# A helical minibinder on a tetratricopeptide repeat protein

A leucine sits at the centre of this site on the target, a tetratricopeptide repeat protein, where two helices of an 85-residue minibinder reach it. Every structure here is computed, and every verdict on binding is a prediction from a modelled interface, not a measurement.

Target sequence: MNIDAFRQMVAKNPKGFLGRYGLGNKILQENGSVEEAVEHLTVATQLDPTHVASHLALGRALIQLGRHADAKPVLTAGIDAVLSGRSNGGKDLVPDMQELLRSLG

Starting binder: SPIPEVVAAVLLDEAYAQFRRRPTRRVLREVRRTLLRIARESGLPASVILFGLRQMEEVKPQLARPIRRAMREVRAIAREKARAQ

Predicted starting complex, target first:
């Protein structure tokens, strides 16, 4: 479905944020390979460090894989982008990210 | 199609980046023209273009009305292309 369209978009523009975020997010939505989703979402967060929803998605995917030590800095970076005023949106996601961080100890 | 898919994909990614950097009504009008051209003149799926517009709405919810109007225009173009096939 849309996974194939996003794969083509990433193949054509590997440094494009929308392709990377779209593919990683769609893989998770359709219960695909979480490890593959982490790969694309990691690139997405590097391309746009201030995009909060991609940080949350990456953090959740890392937690699902049991990679808690990797999830903590990702969730922290997303929250920091909001609190420092560097993000254009995502304030509504901060409570979810804080709860996830709390649950990791 | 007169716009190759690889060019359309890059144009979509750059349109989003432009809007994210300066999410104003003026920039939205510029970006909209690009997205409608991609919808008409490329093989890039409408669903990918619509995903980009939804991300723009997340960036600036205050512009939801013109963004949703652009989404309707993209869907209309896709329907016209499907009938012409």

That leucine, target Leu18, meets Leu12 and Tyr16 of binder helix 1 and Gln55 of binder helix 3. Each variant is compared with the parent sequence, meaning the best design up to that point.

## The nonpolar centre and its charged flanks

Taken together, the binder swaps Leu12→Val and Phe51→Leu appear to strongly disfavor predicted binding. Leu12 rests against target Met9 and Leu18, whereas valine only grazes Leu18. On helix 3, Phe51 covers target Phe6, Tyr21 and Gly22, while leucine reaches Phe6 and Leu18. The smaller side chains probably leave this surface underfilled, though their effects cannot be separated. Neither is kept.

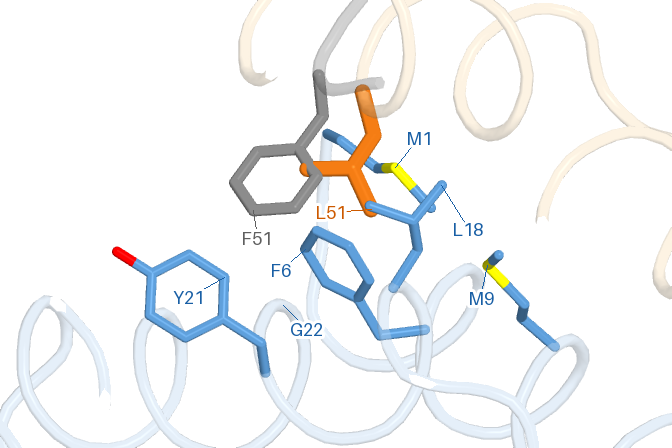
Binder Phe51→Leu, old side chain gray and new orange, with target residues including Phe6, Leu18, Tyr21 and Gly22 in blue. Only one of the repeated predictions is pictured each time, with dashes for its possible hydrogen bonds; some don't hold up in repeat predictions, and the text doesn't count them.

Set against the parent sequence, the variant with Glu5→Asp and Arg20→Lys, both on helix 1, is predicted to bind far more tightly. Asp5 still touches target Lys12 but lacks glutamate's salt bridge. Lys20 loses arginine's packing against target Asp48, yet retains the salt bridge to it, the hydrogen bond to target Thr50 and the backbone hydrogen bond to target Asn88. These contacts do not explain the gain. Both swaps are carried forward.

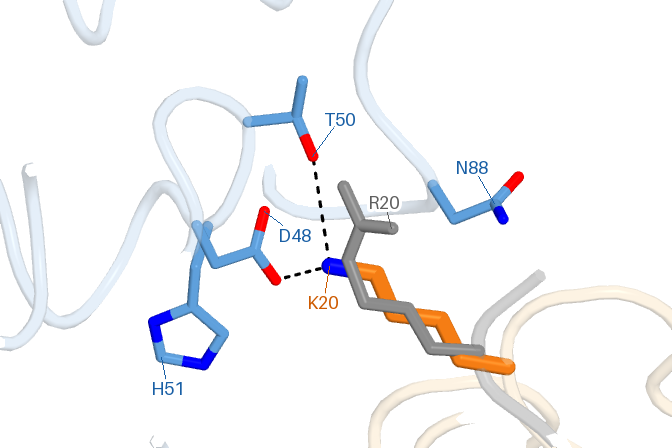
Binder Arg20→Lys beside target Asp48, Thr50, His51 and Asn88.

## The target backbone and the aromatic patch around Leu18

The Asp13→Pro variant is expected to associate far less readily than the parent sequence. From helix 1, the aspartate lies against target Gly16 and hydrogen-bonds to target Asn13 and the backbone of Phe17 and Leu18. A carboxylate suits this spot, where a target helix begins and backbone NH groups typically lack partners. Proline offers no such group and may also distort the binder helix. The variant cannot be placed reliably on the target and is dropped.

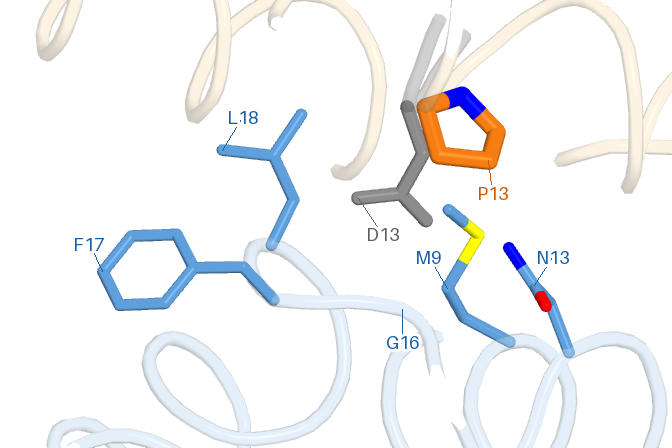
Binder Asp13→Pro, laid onto the parent's pose, near target Asn13, Gly16, Phe17 and Leu18.

When Gln55→Met is introduced into helix 3, predicted binding improves. Methionine preserves glutamine's contacts with target Leu18 and Tyr21 and adds Phe17 and His51, so a flexible, nonpolar chain seems to fit well among these rings. Elsewhere, binder Val48 reaches target Met1 and binder Glu58 hydrogen-bonds to target His51, while some packing against target Ala5 and Met9 disappears. Met55 joins the parent sequence.

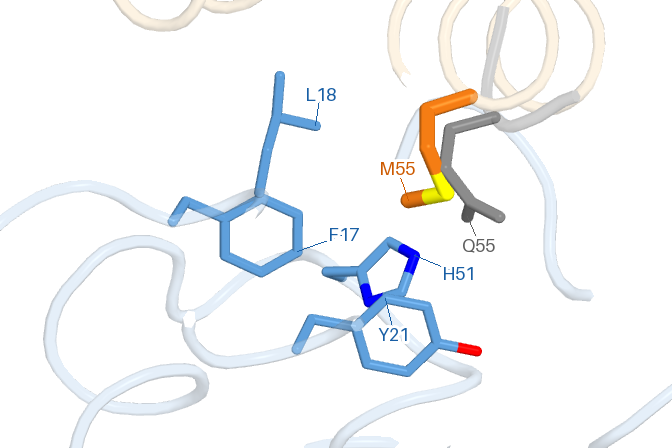
Binder Gln55→Met among target Phe17, Leu18, Tyr21 and His51.

With Leu12→Asp and Asp13→Asn, the modelled interface is likely far worse than that of the parent sequence. The binder shifts, and its Asp12, replacing a leucine that lay against target Leu18, hydrogen-bonds to the backbone of target Phe17, Leu18 and Gly19. The new asparagine holds only the bond to target Asn13. Moving the carboxylate one position along apparently fails to substitute for the original arrangement, and the pair is set aside.

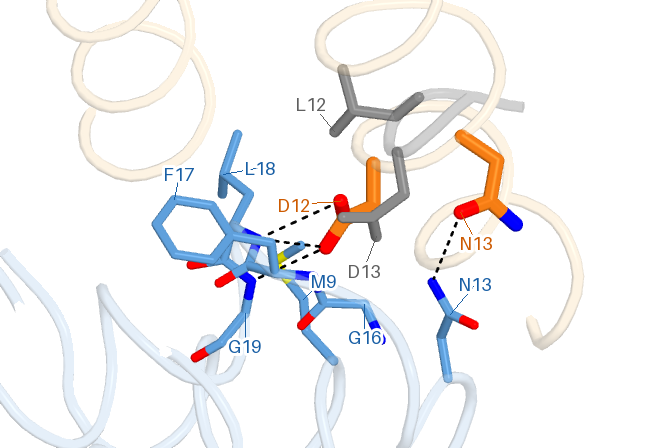
Binder Leu12→Asp and Asp13→Asn with target Asn13, Gly16, Phe17, Leu18 and Gly19.

## Helix 3 opposite target His51

On its own, Met55→Tyr appears to weigh heavily against predicted binding. Of methionine's partners on the target, tyrosine retains His51 and gives up Phe17, Leu18 and Tyr21. Its rigid ring probably cannot follow the contour that methionine bends into. Met55 stays.

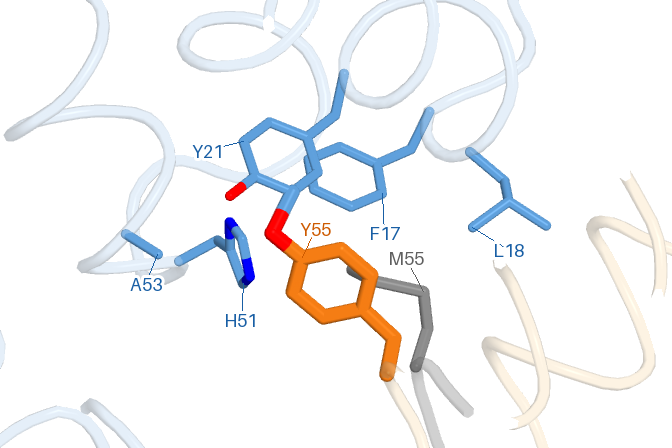
Binder Met55→Tyr with target Phe17, Leu18, Tyr21, His51 and Ala53.

Side by side, the Glu58→Asp variant and the parent sequence are predicted to bind about equally. The shorter acid loses the hydrogen bond to target His51 and finds no lasting partner, which suggests that this bond contributes little. The parent sequence keeps Glu58.

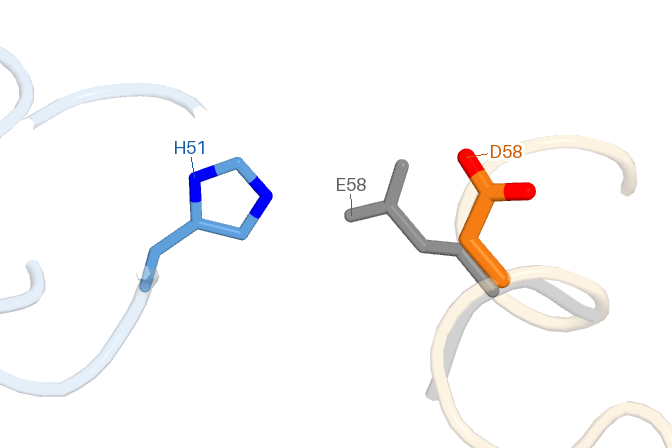
Binder Glu58→Asp and target His51.

## Helix 1 and the target loops

The variant combining Val10→Leu and Asp13→Leu is modelled as associating much less readily than the parent sequence. The pose changes, with binder position 10 moving from target Asn13 to Lys12. Leu13 touches target Met9 and Leu18 but cannot make aspartate's hydrogen bonds, and binder Lys20 loses its bond to target Thr50. The missing polar anchor is a plausible cause, although neither swap is isolated here. Both are discarded.

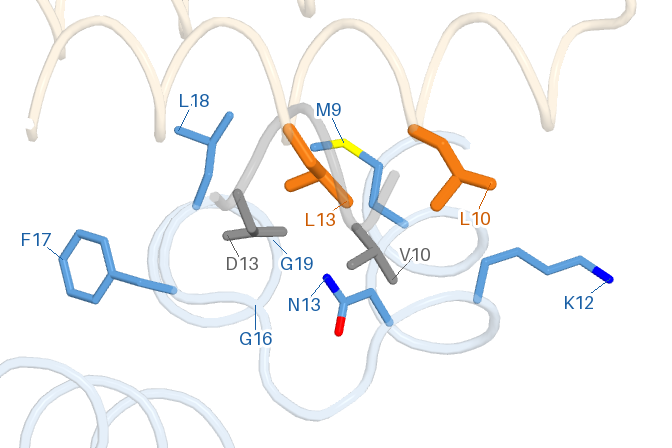
Binder Val10→Leu and Asp13→Leu near target Met9, Lys12, Asn13 and Leu18.

When Lys20→Arg and Val59→Glu enter the parent sequence, predicted binding holds roughly steady. Arginine maintains lysine's links to target Asp48, Thr50 and Asn88, adding a bond to the Thr50 backbone and contact with target His51. On helix 3, Glu59 replaces valine's packing against target Asn88 with a hydrogen bond, while binder Glu58 loses its bond to His51. The exchanges bring no evident net benefit and are not adopted.

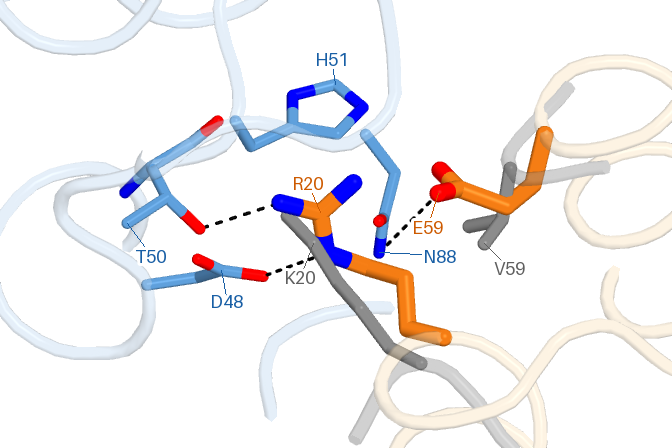
Binder Lys20→Arg and Val59→Glu facing target Asp48, Thr50, His51 and Asn88.

For Tyr16→Ile, the computed interface is likely worse than the parent's. The tyrosine ring lies against target Phe17 and Leu18, but isoleucine scarcely brushes Leu18. A turn away, binder Lys20 also loses its hydrogen bond to target Thr50. A short, branched side chain seems to lack the reach needed here, and Tyr16 remains.

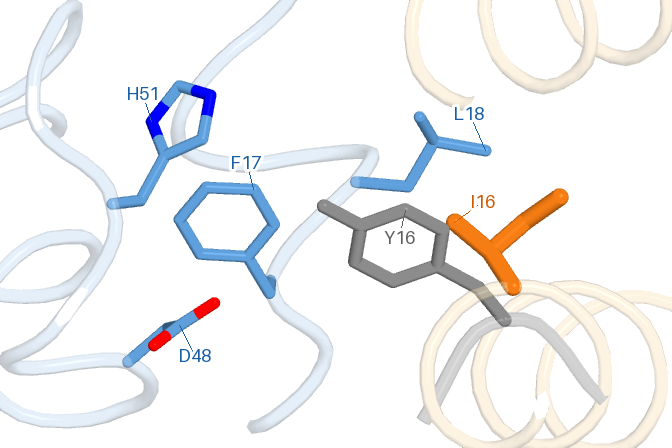
Binder Tyr16→Ile beside target Phe17, Leu18, Asp48 and His51.

As a pair, Asp13→Leu and Tyr16→Trp are predicted to disfavor binding sharply. No dependable bound arrangement emerges, so the new contacts are unknown. Leucine cannot supply aspartate's bonds to the target backbone, and tryptophan brings a larger ring to the place where tyrosine meets target Phe17 and Leu18. Whether tryptophan alone is tolerated remains open. The parent sequence is unchanged.

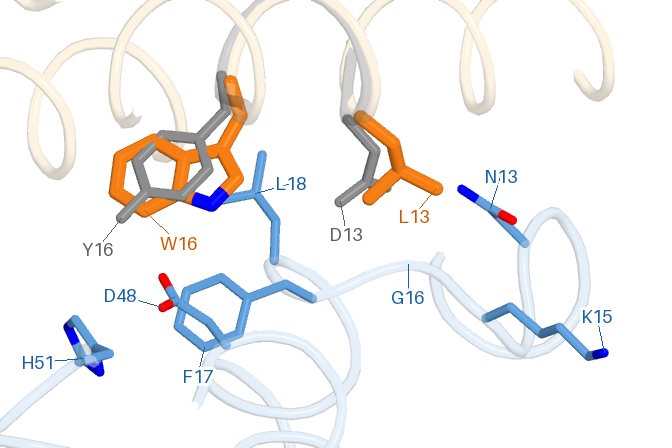
Binder Asp13→Leu and Tyr16→Trp, laid onto the parent's pose, near target Asn13, Phe17, Leu18 and Asp48.

Compared with the parent sequence, the Asp13→Glu variant is expected to bind more weakly. Glutamate still bonds to the backbone of target Phe17 and Leu18, and even adds a bond to Gly19 and contact with Met9, but it loses the hydrogen bond to target Asn13. Since the charge is the same, length probably matters: aspartate engages Asn13 and the backbone at once. Binder Asp13 is retained.

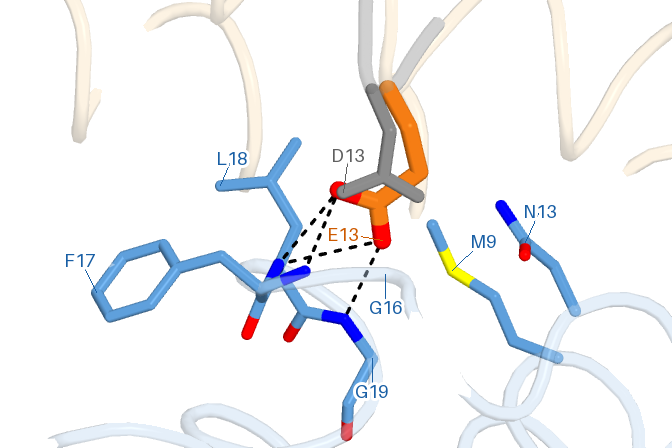
Binder Asp13→Glu with target Met9, Asn13, Gly16, Phe17, Leu18 and Gly19.

The variant bearing Asp5→Pro and Tyr16→Arg is predicted to associate far less readily than the parent sequence. Proline touches target Lys12 as aspartate does, and arginine still meets target Phe17 and Leu18 while adding a salt bridge to Asp48. However, binder Asp13 loses its bond to target Asn13 and its packing against Leu18. That disturbance, the missing aromatic ring or proline's constraint on helix 1 could each contribute. Neither swap is taken up.

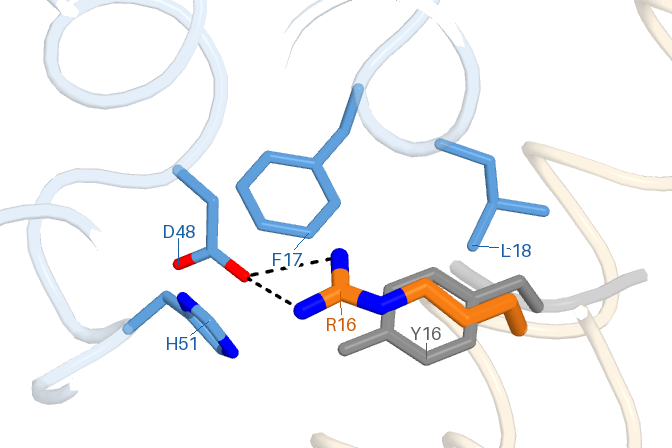
Binder Tyr16→Arg with target Phe17, Leu18, Asp48 and His51.

## The target's amino-terminal surface and Asp48 loop

When binder Phe51→His is introduced, predicted binding declines. Histidine keeps phenylalanine's contacts with target Phe6, Leu18 and Gly22, adds Tyr21 and hydrogen-bonds to the Leu18 backbone. The likely cost is stripping water from a polar ring in nonpolar surroundings, which the new bond may not repay. Phe51 stays in place.

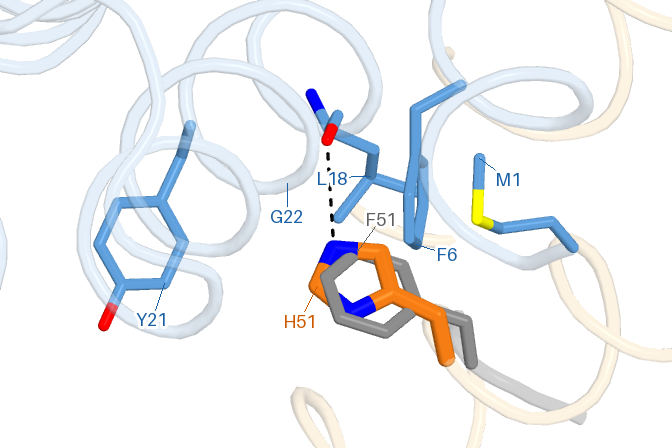
Binder Phe51→His among target Met1, Phe6, Leu18, Tyr21 and Gly22.

With Lys20→Arg alone, the modelled interface is likely on a par with the parent's. Either base forms a salt bridge with target Asp48 and a hydrogen bond with Thr50, although Arg20 rests against target Asn88 without the backbone bond. Lys20 is kept. This near equivalence hints that Glu5→Asp accounts for the earlier paired gain, but that swap is not tested alone and the parent sequence has since changed.

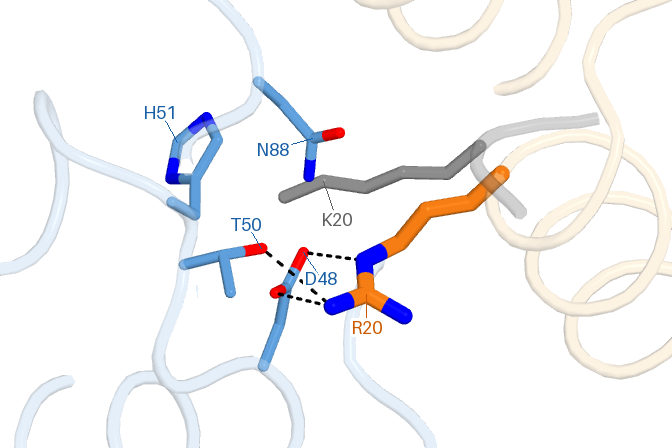
Binder Lys20→Arg near target Asp48, Thr50, His51 and Asn88.

Taken by itself, Val48→His on helix 3 appears to favor predicted binding. Valine touches target Met1 and Met9, and histidine keeps both while extending to Gln8. A larger, partly polar ring plausibly suits this mixed surface. Elsewhere, binder Asp5 gains a salt bridge to target Lys12, binder Leu44 settles against the same lysine and binder Phe51 reaches target Met1, while binder Val10 leaves target Asn13. His48 is carried forward.

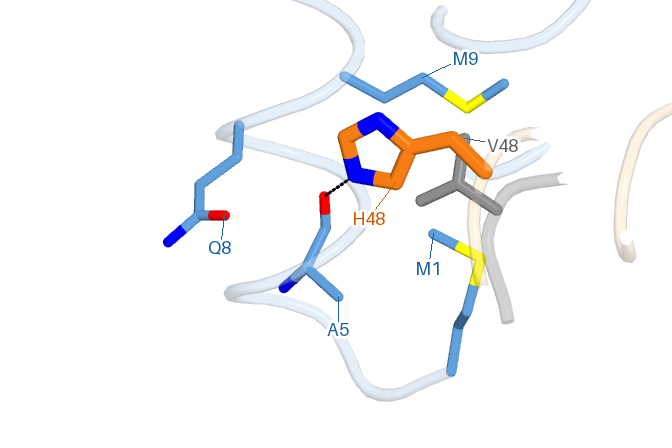
Binder Val48→His beside target Met1, Ala5, Gln8 and Met9.

## The whole interface

The best design overall carries Glu5→Asp, Arg20→Lys, Val48→His and Gln55→Met. It is predicted to bind far better than the starting binder, and its interface is modelled with confidence.

Final binder: SPIPDVVAAVLLDEAYAQFKRRPTRRVLREVRRTLLRIARESGLPASHILFGLRMMEEVKPQLARPIRRAMREVRAIAREKARAQ

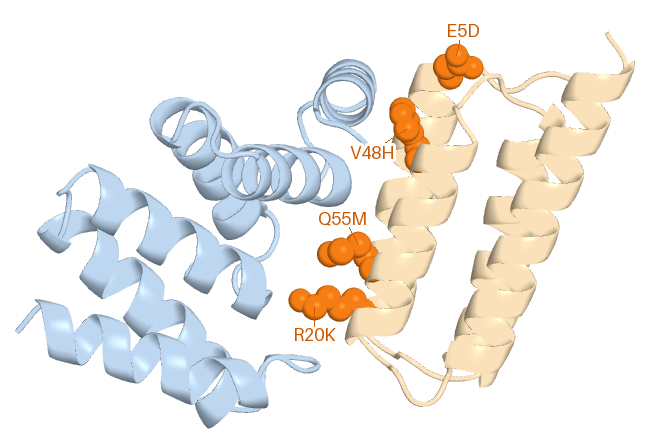
The final complex, with the target pale blue, the binder pale orange and side chains that differ from the start as orange spheres.

The predictions favor a binder that surrounds target Leu18 with largely nonpolar side chains and places a short acid against the adjoining backbone. On binder helix 1, this means aspartate at 13, bonded to target Asn13 and the backbone of Phe17 and Leu18, with tyrosine at 16. Leucine at 12 and aspartate at 5 are also favored, though only on the evidence of paired swaps. Either lysine or arginine serves at 20, opposite target Asp48.

On binder helix 3, the predictions favor a nonpolar phenyl ring at 51, flexible methionine at 55 and histidine at 48, while the hydrogen bond from 58 seems dispensable. They argue against removing, moving or lengthening the acid at 13, and against a short branched chain at 16, a polar ring at 51 or a bulky tyrosine at 55. On this target, an added hydrogen bond or salt bridge is a poor guide to predicted binding unless the side chain also suits the shape and polarity of its surroundings.